The target was a stress-response A/B barrel domain-containing protein from Gammaproteobacteria.

Target sequence: MPQLIKHIDKIAREKQRDVLYVQFDRKVYSSDNYEKWKARTRFIHWLQQNRIAYEKCGCFASENSMESYQGQLYIDIAYDESLAEYQKLSEHLECADGRMKIKGLLFYYVSLEQAMKNKHHDDEGFWERWAENF

Starting nanobody, numbered sequentially along the chain: QVQLVESGGGLVQAGGSLRLSCAASRSLSTKYITGWYRQAPGKQRELVADILPDGKTNYADSVKGRFTIARDNAKNTAYLQMNSLKPEDTAVYYCNAYHVKNPFNRLWGQGTQVTVSS

In silico complex, binder last:
Amino acid sequence: MPQLIKHIDKIAREKQRDVLYVQFDRKVYSSDNYEKWKARTRFIHWLQQNRIAYEKCGCFASENSMESYQGQLYIDIAYDESLAEYQKLSEHLECADGRMKIKGLLFYYVSLEQAMKNKHHDDEGFWERWAENF
Amino acid sequence: QVQLVESGGGLVQAGGSLRLSCAASRSLSTKYITGWYRQAPGKQRELVADILPDGKTNYADSVKGRFTIARDNAKNTAYLQMNSLKPEDTAVYYCNAYHVKNPFNRLWGQGTQVTVSS
């Protein structure tokens, strides 16, 4: 079975909630070799040590461009500021005012409401038909 | 469904002043960036000024020293004070807001026209 990297908005529709992910600023990380980006490797190690599930994800899907994978990671923690697991993640990644602690690592979410705008992407054959006309 | 509504635009002589307001229909999180963009006919929309959650401000070079952005969280309103206006400031001005963790989901106002006569 081929492994396809899901767009973050599809993950939100599957989880039926807002979803968290990290992205890497290409102005800081200019090479295409995301496996060599030390900040990414350290963050994966931190997730593993804290027993936090994660997976590769694509950015929010676009019908106007083709995008290769650029190191983004979905983080399997609910976006809920009252939860201890979210607070631990947030304190690791960002200052109280929302500034990032790790240069070039960006901490984002996609809301379920936002993700539902792309619900038609789940229709059988959608991406195949889109690719025929691109 | 937060809506942004701009006001305060109009016609003004060069050297004059205007104050734009951007009212949000309900309270936004303190983690939002609020700002102003403008678009002149035939040109791309450009950032004029924004204000970050920590209160840091950024300005386009063309407006530094003349424009001031401020936010009143109690009133859910952002302001752009525009002084020493020039004809090249003529544009439609758009209020914009987004959560720092979600820069790809932008809230936009409908725009307000600013026209600076020479």

All structures and binding changes described here were predicted by a computational model, and none was observed experimentally.

The first mutant, P103L, was predicted to destabilize the complex severely. In the template, the best design so far and at this point the starting nanobody, P103 of CDR3 lay against Y108 on a target strand. With leucine, the model found no reliable binding mode. Leucine is also hydrophobic, so the loss may have reflected its greater reach or the removal of proline's restraint on the backbone.

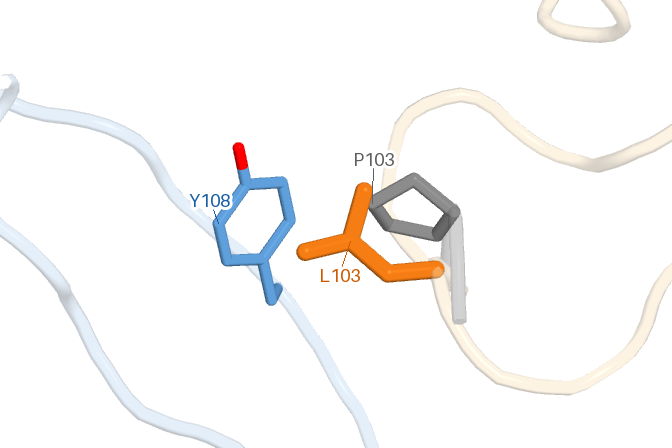
P103L beside target Y108, with the old side chain in gray, the new one in orange and the target in blue. Throughout, dashed lines are the polar contacts of just the one model drawn; only those that persist from model to model count as bonds in the text.

For K31T + P53G + D54G + P103L, predicted affinity was far lower, and the complex could not be placed with confidence. Binder K31 in CDR1 and P53 in CDR2 had only grazed the target loop around D97, while D54 had formed a salt bridge with target R99. Since P103L was already damaging alone, this mutant said little about the other edits.

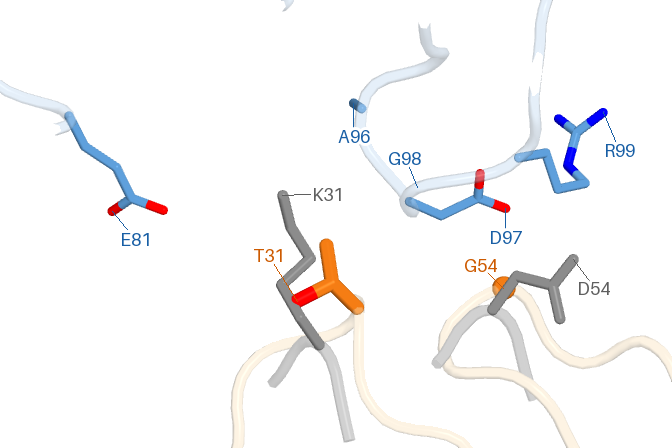
K31T and D54G near target E81, A96, D97, G98 and R99.

K101A + P103T + F104L was far inferior by the score, with no dependable pose. Binder K101 had formed a salt bridge with target E94, hydrogen-bonded to Y86, and lain along the F107 to Y109 strand, pairing its backbone with that of Y109. Alanine lacks both the charge and the length for those side-chain contacts. Binder P103 and F104, both resting on target Y108, changed too, so the blame could not be divided.

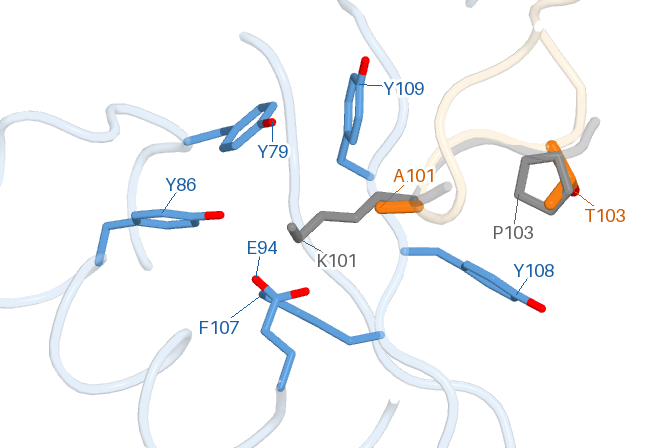
K101A and P103T with target Y79, Y86, E94, F107, Y108 and Y109.

N102G was expected to hurt binding. The asparagine in CDR3 had packed against target Y109 and hydrogen-bonded to Q114 in a helix, whereas glycine only brushed Y109. Its neighbors rearranged: binder K101 exchanged its bond to target Y86 for packing on Y79, and F104 moved from target Y108 to F60 and gained a backbone hydrogen bond with Q114. These new contacts apparently did not repay the loss.

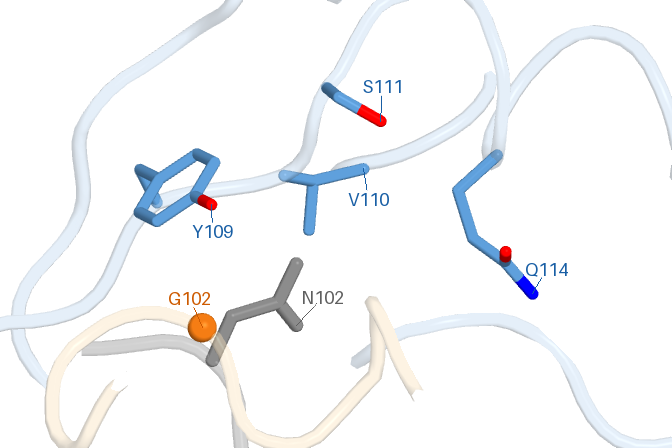
N102G beside target Y109, V110, S111 and Q114.

With R106Q, predicted binding was essentially unchanged. Neither arginine nor glutamine at this CDR3 position made a lasting contact with the target, which probably explained why the charge was dispensable. The template kept R106.

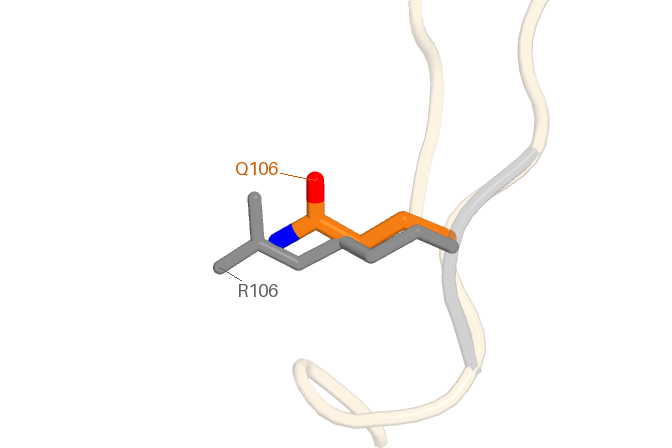
R106Q, with no target residue close enough to be drawn.

H99Y + N102P + F104W greatly reduced predicted binding and left the pose uncertain. Binder H99 had hydrogen-bonded to target Y79 and packed against Y109. The edits enlarged the rings at CDR3 positions 99 and 104 and removed the amide that bonded to target Q114. Crowding or a proline-induced bend in the loop could each have contributed.

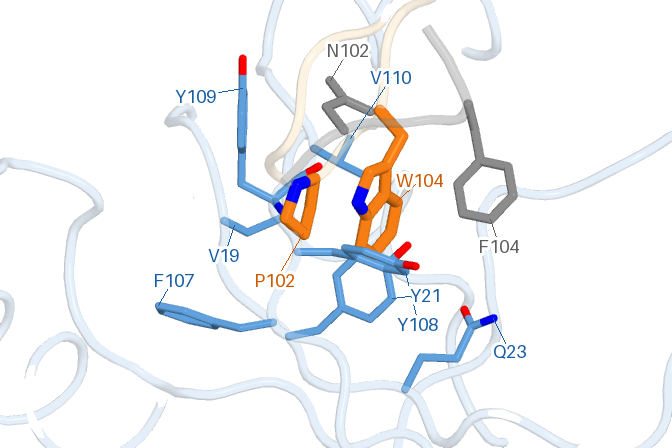
N102P and F104W, overlaid on the template's pose, with target V19, Y21, Q23 and F107 to V110.

P103K gave a lower predicted affinity. Lysine still packed against target Y108, so the contacts alone did not explain the decline. Together with the leucine result, it suggested that proline contributed something beyond touching the tyrosine, perhaps by holding CDR3 in shape.

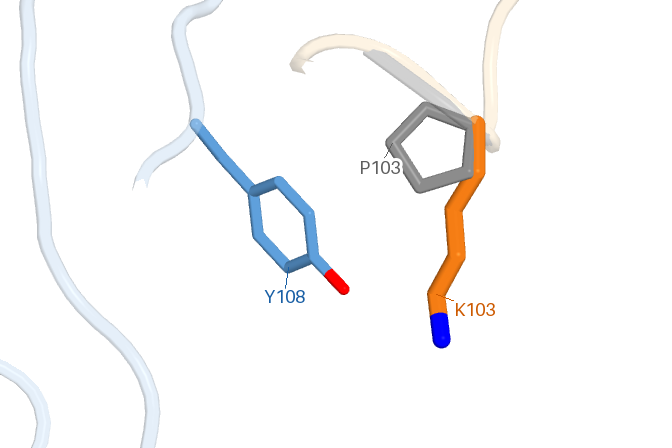
P103K beside target Y108.

V100F + P103I + N105M was predicted to be strongly destabilizing, and no credible binding mode emerged. In the template's CDR3, V100 had skimmed target Y108 and N105 had rested on Q114. All the replacements were larger and hydrophobic, but the loss of P103 was again a plausible cause in itself.

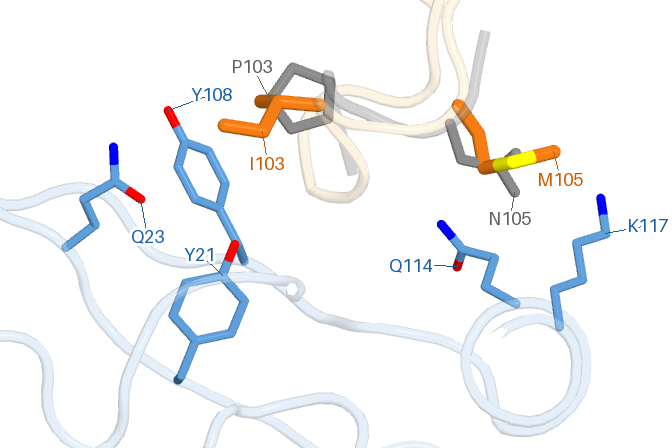
N105M and P103I among target Y21, Q23, Y108, Q114 and K117.

By the score, K31Y + P53I + N102R + N105G was far inferior to the template. The model could not settle on a complex. Binder K31 and P53 had been marginal contacts, but N102 and N105 had both engaged target Q114. Replacing one with a long cation and the other with glycine may have undone that side of the interface.

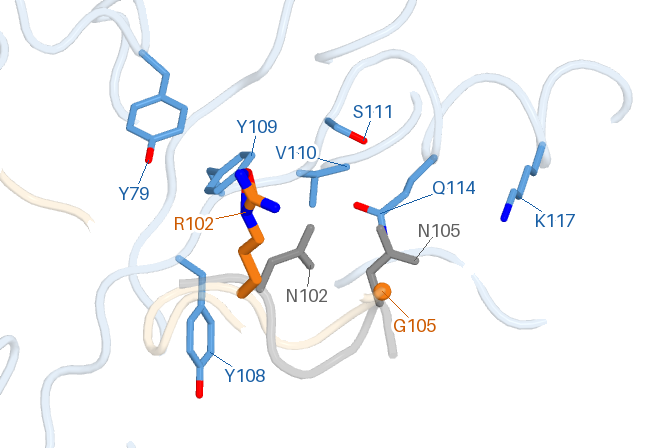
N102R and N105G near target Y79, Y108 to S111, Q114 and K117.

Predicted binding was reduced for D54E + N102D + F104Y + N105F. Binder E54 packed on target D97 without the former salt bridge to R99, and D102 kept its contact with target Y109 but lost the hydrogen bond to Q114. Binder Y104 left target Y108 to pack on F60 and bond to its backbone, while F105 stayed against Q114. The lost polar contacts may have outweighed the gains, though no edit was isolated.

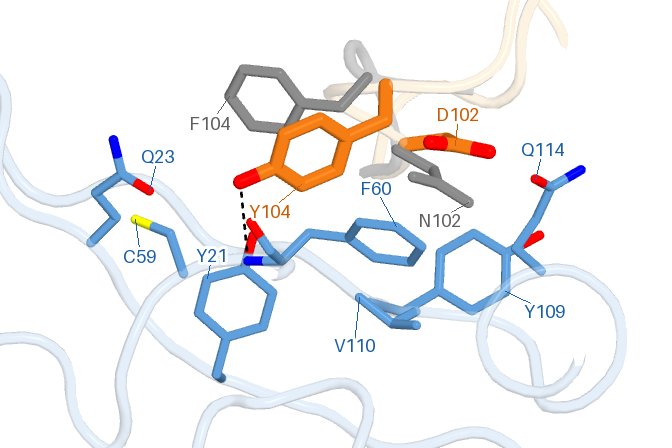
F104Y and N102D with target Y21, Q23, C59, F60, Y109, V110 and Q114.

K31H + V100Q + N102Y was expected to hurt binding badly, and it yielded no trustworthy pose. Binder K31 and V100 had touched the target only lightly. Suspicion therefore fell on position 102, where a bulky ring replaced the small amide that had spanned target Y109 and Q114.

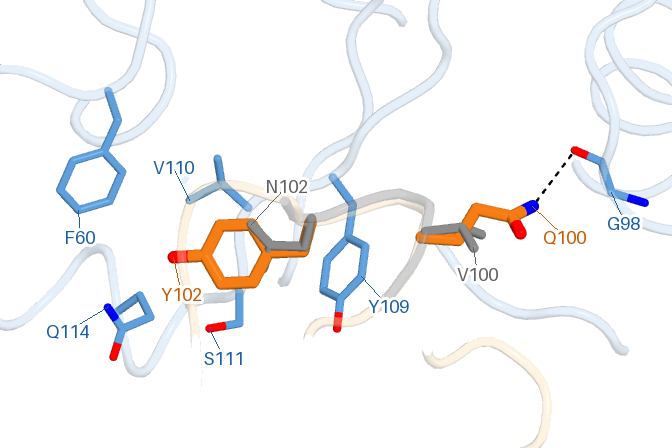
N102Y and V100Q near target F60, G98, Y109, V110, S111 and Q114.

H99I + N102Y + N105T also had a much lower predicted affinity, with its placement unresolved. Isoleucine could not reproduce the hydrogen bond from binder H99 to target Y79, and both asparagines facing target Q114 were gone. This mutant shared N102Y with the preceding one, which strengthened the suspicion without proving it.

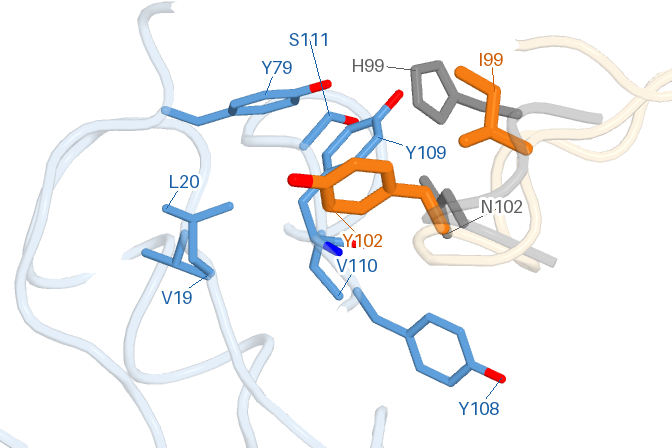
N102Y and H99I, overlaid on the template's pose, with target V19, L20, Y79 and Y108 to S111.

D54A + V100I + F104K left predicted binding about the same. Binder A54 gave up the salt bridge to target R99, but also removed a negative charge from beside D97. Binder I100 packed on target G98, K104 made no stable contact, and K101 lost its bond to target Y86. Gains and losses may have cancelled, but neither D54 nor F104 appeared indispensable. The template was retained.

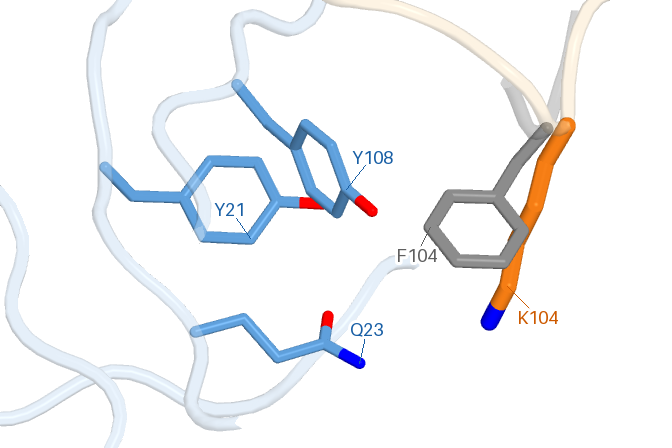
F104K near target Y21, Q23 and Y108.

K101R was predicted to stabilize the complex and became the new template. Arginine preserved the salt bridge with target E94, the packing on F107 and Y109, and the backbone pairing with Y109. It gave up the contacts with Y86 and Y108 but hydrogen-bonded to the target backbone at G98 and F107. Its guanidinium group can donate hydrogen bonds in several directions, which probably suited this meeting of loop and strand.

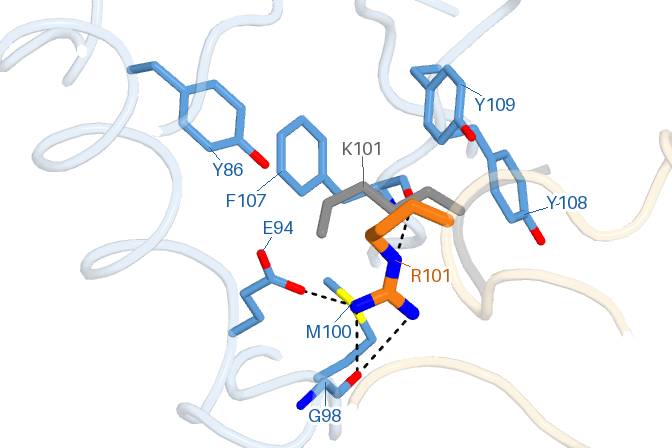
K101R among target Y86, E94, G98, M100, F107, Y108 and Y109.

I33V + D54W + N105D improved predicted binding further, and all three edits were carried forward. Binder W54 lay across target D97, G98 and R99, replacing a salt bridge and an unfavorable pairing of like charges with a broad, neutral surface. Position 33 in CDR1 had no consistent contact before or after, and D105 packed on target Q114 as the asparagine had. The tryptophan was thus the likeliest contributor, although it was not tested alone.

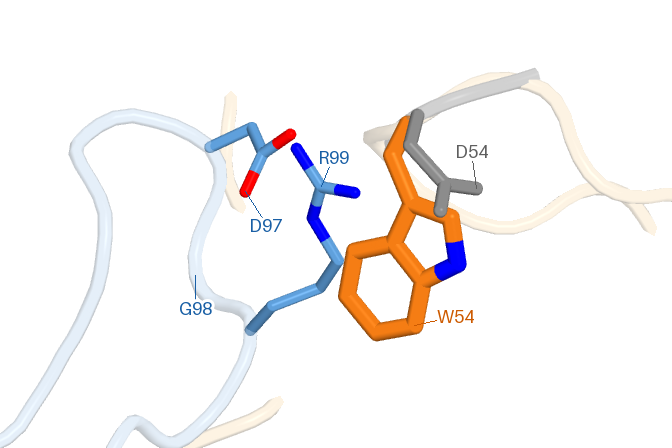
D54W against target D97, G98 and R99.

On this template, P103V was inferior by the score. Valine maintained the packing on target Y108, but binder F104 shifted from Y108 to F60, and D105 lost touch with target Q114. These changes further along the loop supported the inference that proline organized its neighbors.

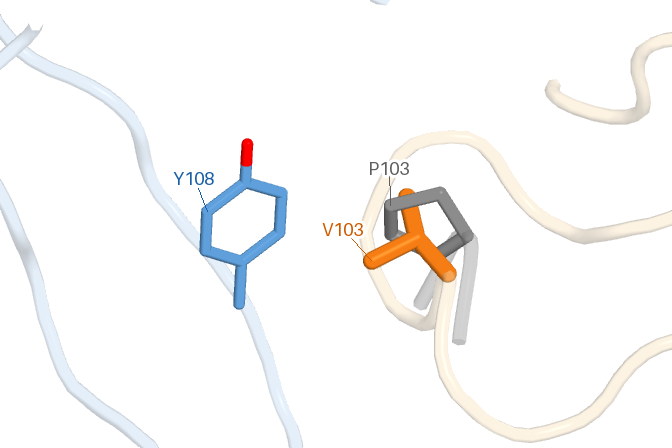
P103V beside target Y108.

For T30S + G55E + R101K + F104L, predicted affinity was higher, and this mutant became the template. The restored K101 lacked arginine's bonds to the target backbone at G98 and F107, but kept the E94 salt bridge and the pairing with Y109. It also packed on target Y79, E94 and F107 to Y109, and hydrogen-bonded to Y79. Binder S30 in CDR1 and E55 in CDR2 made no persistent contacts, and L104 left target Y108 to graze F60 and Q114. The contacts did not single out a cause, and lysine could not be judged better than arginine in general.

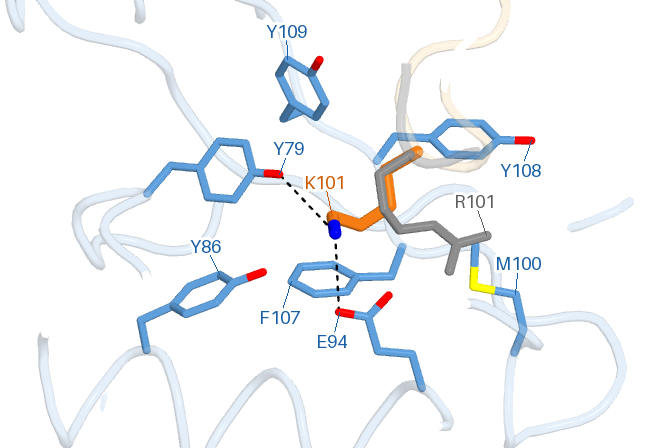
R101K among target Y79, Y86, E94, M100, F107, Y108 and Y109.

V100F was predicted to destabilize the complex. Valine had only skimmed target G98, M100 and Y108, whereas phenylalanine packed on G98. Meanwhile binder K31 lost its own contact with G98 and switched its salt bridge from target E94 to E81, and W54 lost its packing on D97. The large ring seemed to win its contact at the expense of CDR1 and CDR2.

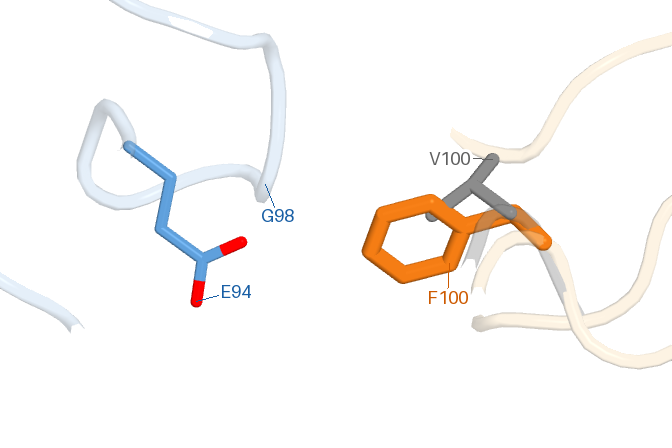
V100F near target E94 and G98.

The best design was therefore the template from before V100F. It differed from the start by T30S + I33V + D54W + G55E + F104L + N105D, was far superior to it by the score, and had a confidently predicted interface.

Final nanobody: QVQLVESGGGLVQAGGSLRLSCAASRSLSSKYVTGWYRQAPGKQRELVADILPWEKTNYADSVKGRFTIARDNAKNTAYLQMNSLKPEDTAVYYCNAYHVKNPLDRLWGQGTQVTVSS

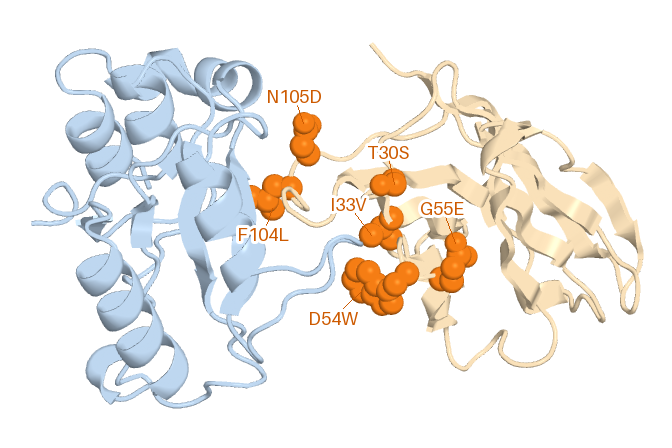
The final complex, with the target in pale blue, the binder in pale orange and the side chains that differ from the start as orange spheres.

The predictions favored a binder whose CDR3 ran along the target's F107 to Y109 strand. Binder position 101 called for a long, positive side chain, lysine or arginine, to reach target E94 while the backbone paired with Y109. Position 102 favored asparagine, which packed on target Y109 and bonded to Q114, and position 103 favored proline against Y108. Every mutant that replaced either was predicted to bind less well. Binder H99 on target Y109 and D105 on Q114 flanked this core, though neither was varied alone.

At the target's E94 to R99 loop, the favored design placed a broad, neutral tryptophan at binder position 54 and kept K31 to pair with E94 and pack on G98. Binder positions 104 and 106 appeared more forgiving. The predictions argued against replacing N102 or P103, against a bulky ring at position 100, and against gaining a local contact at the cost of those around it.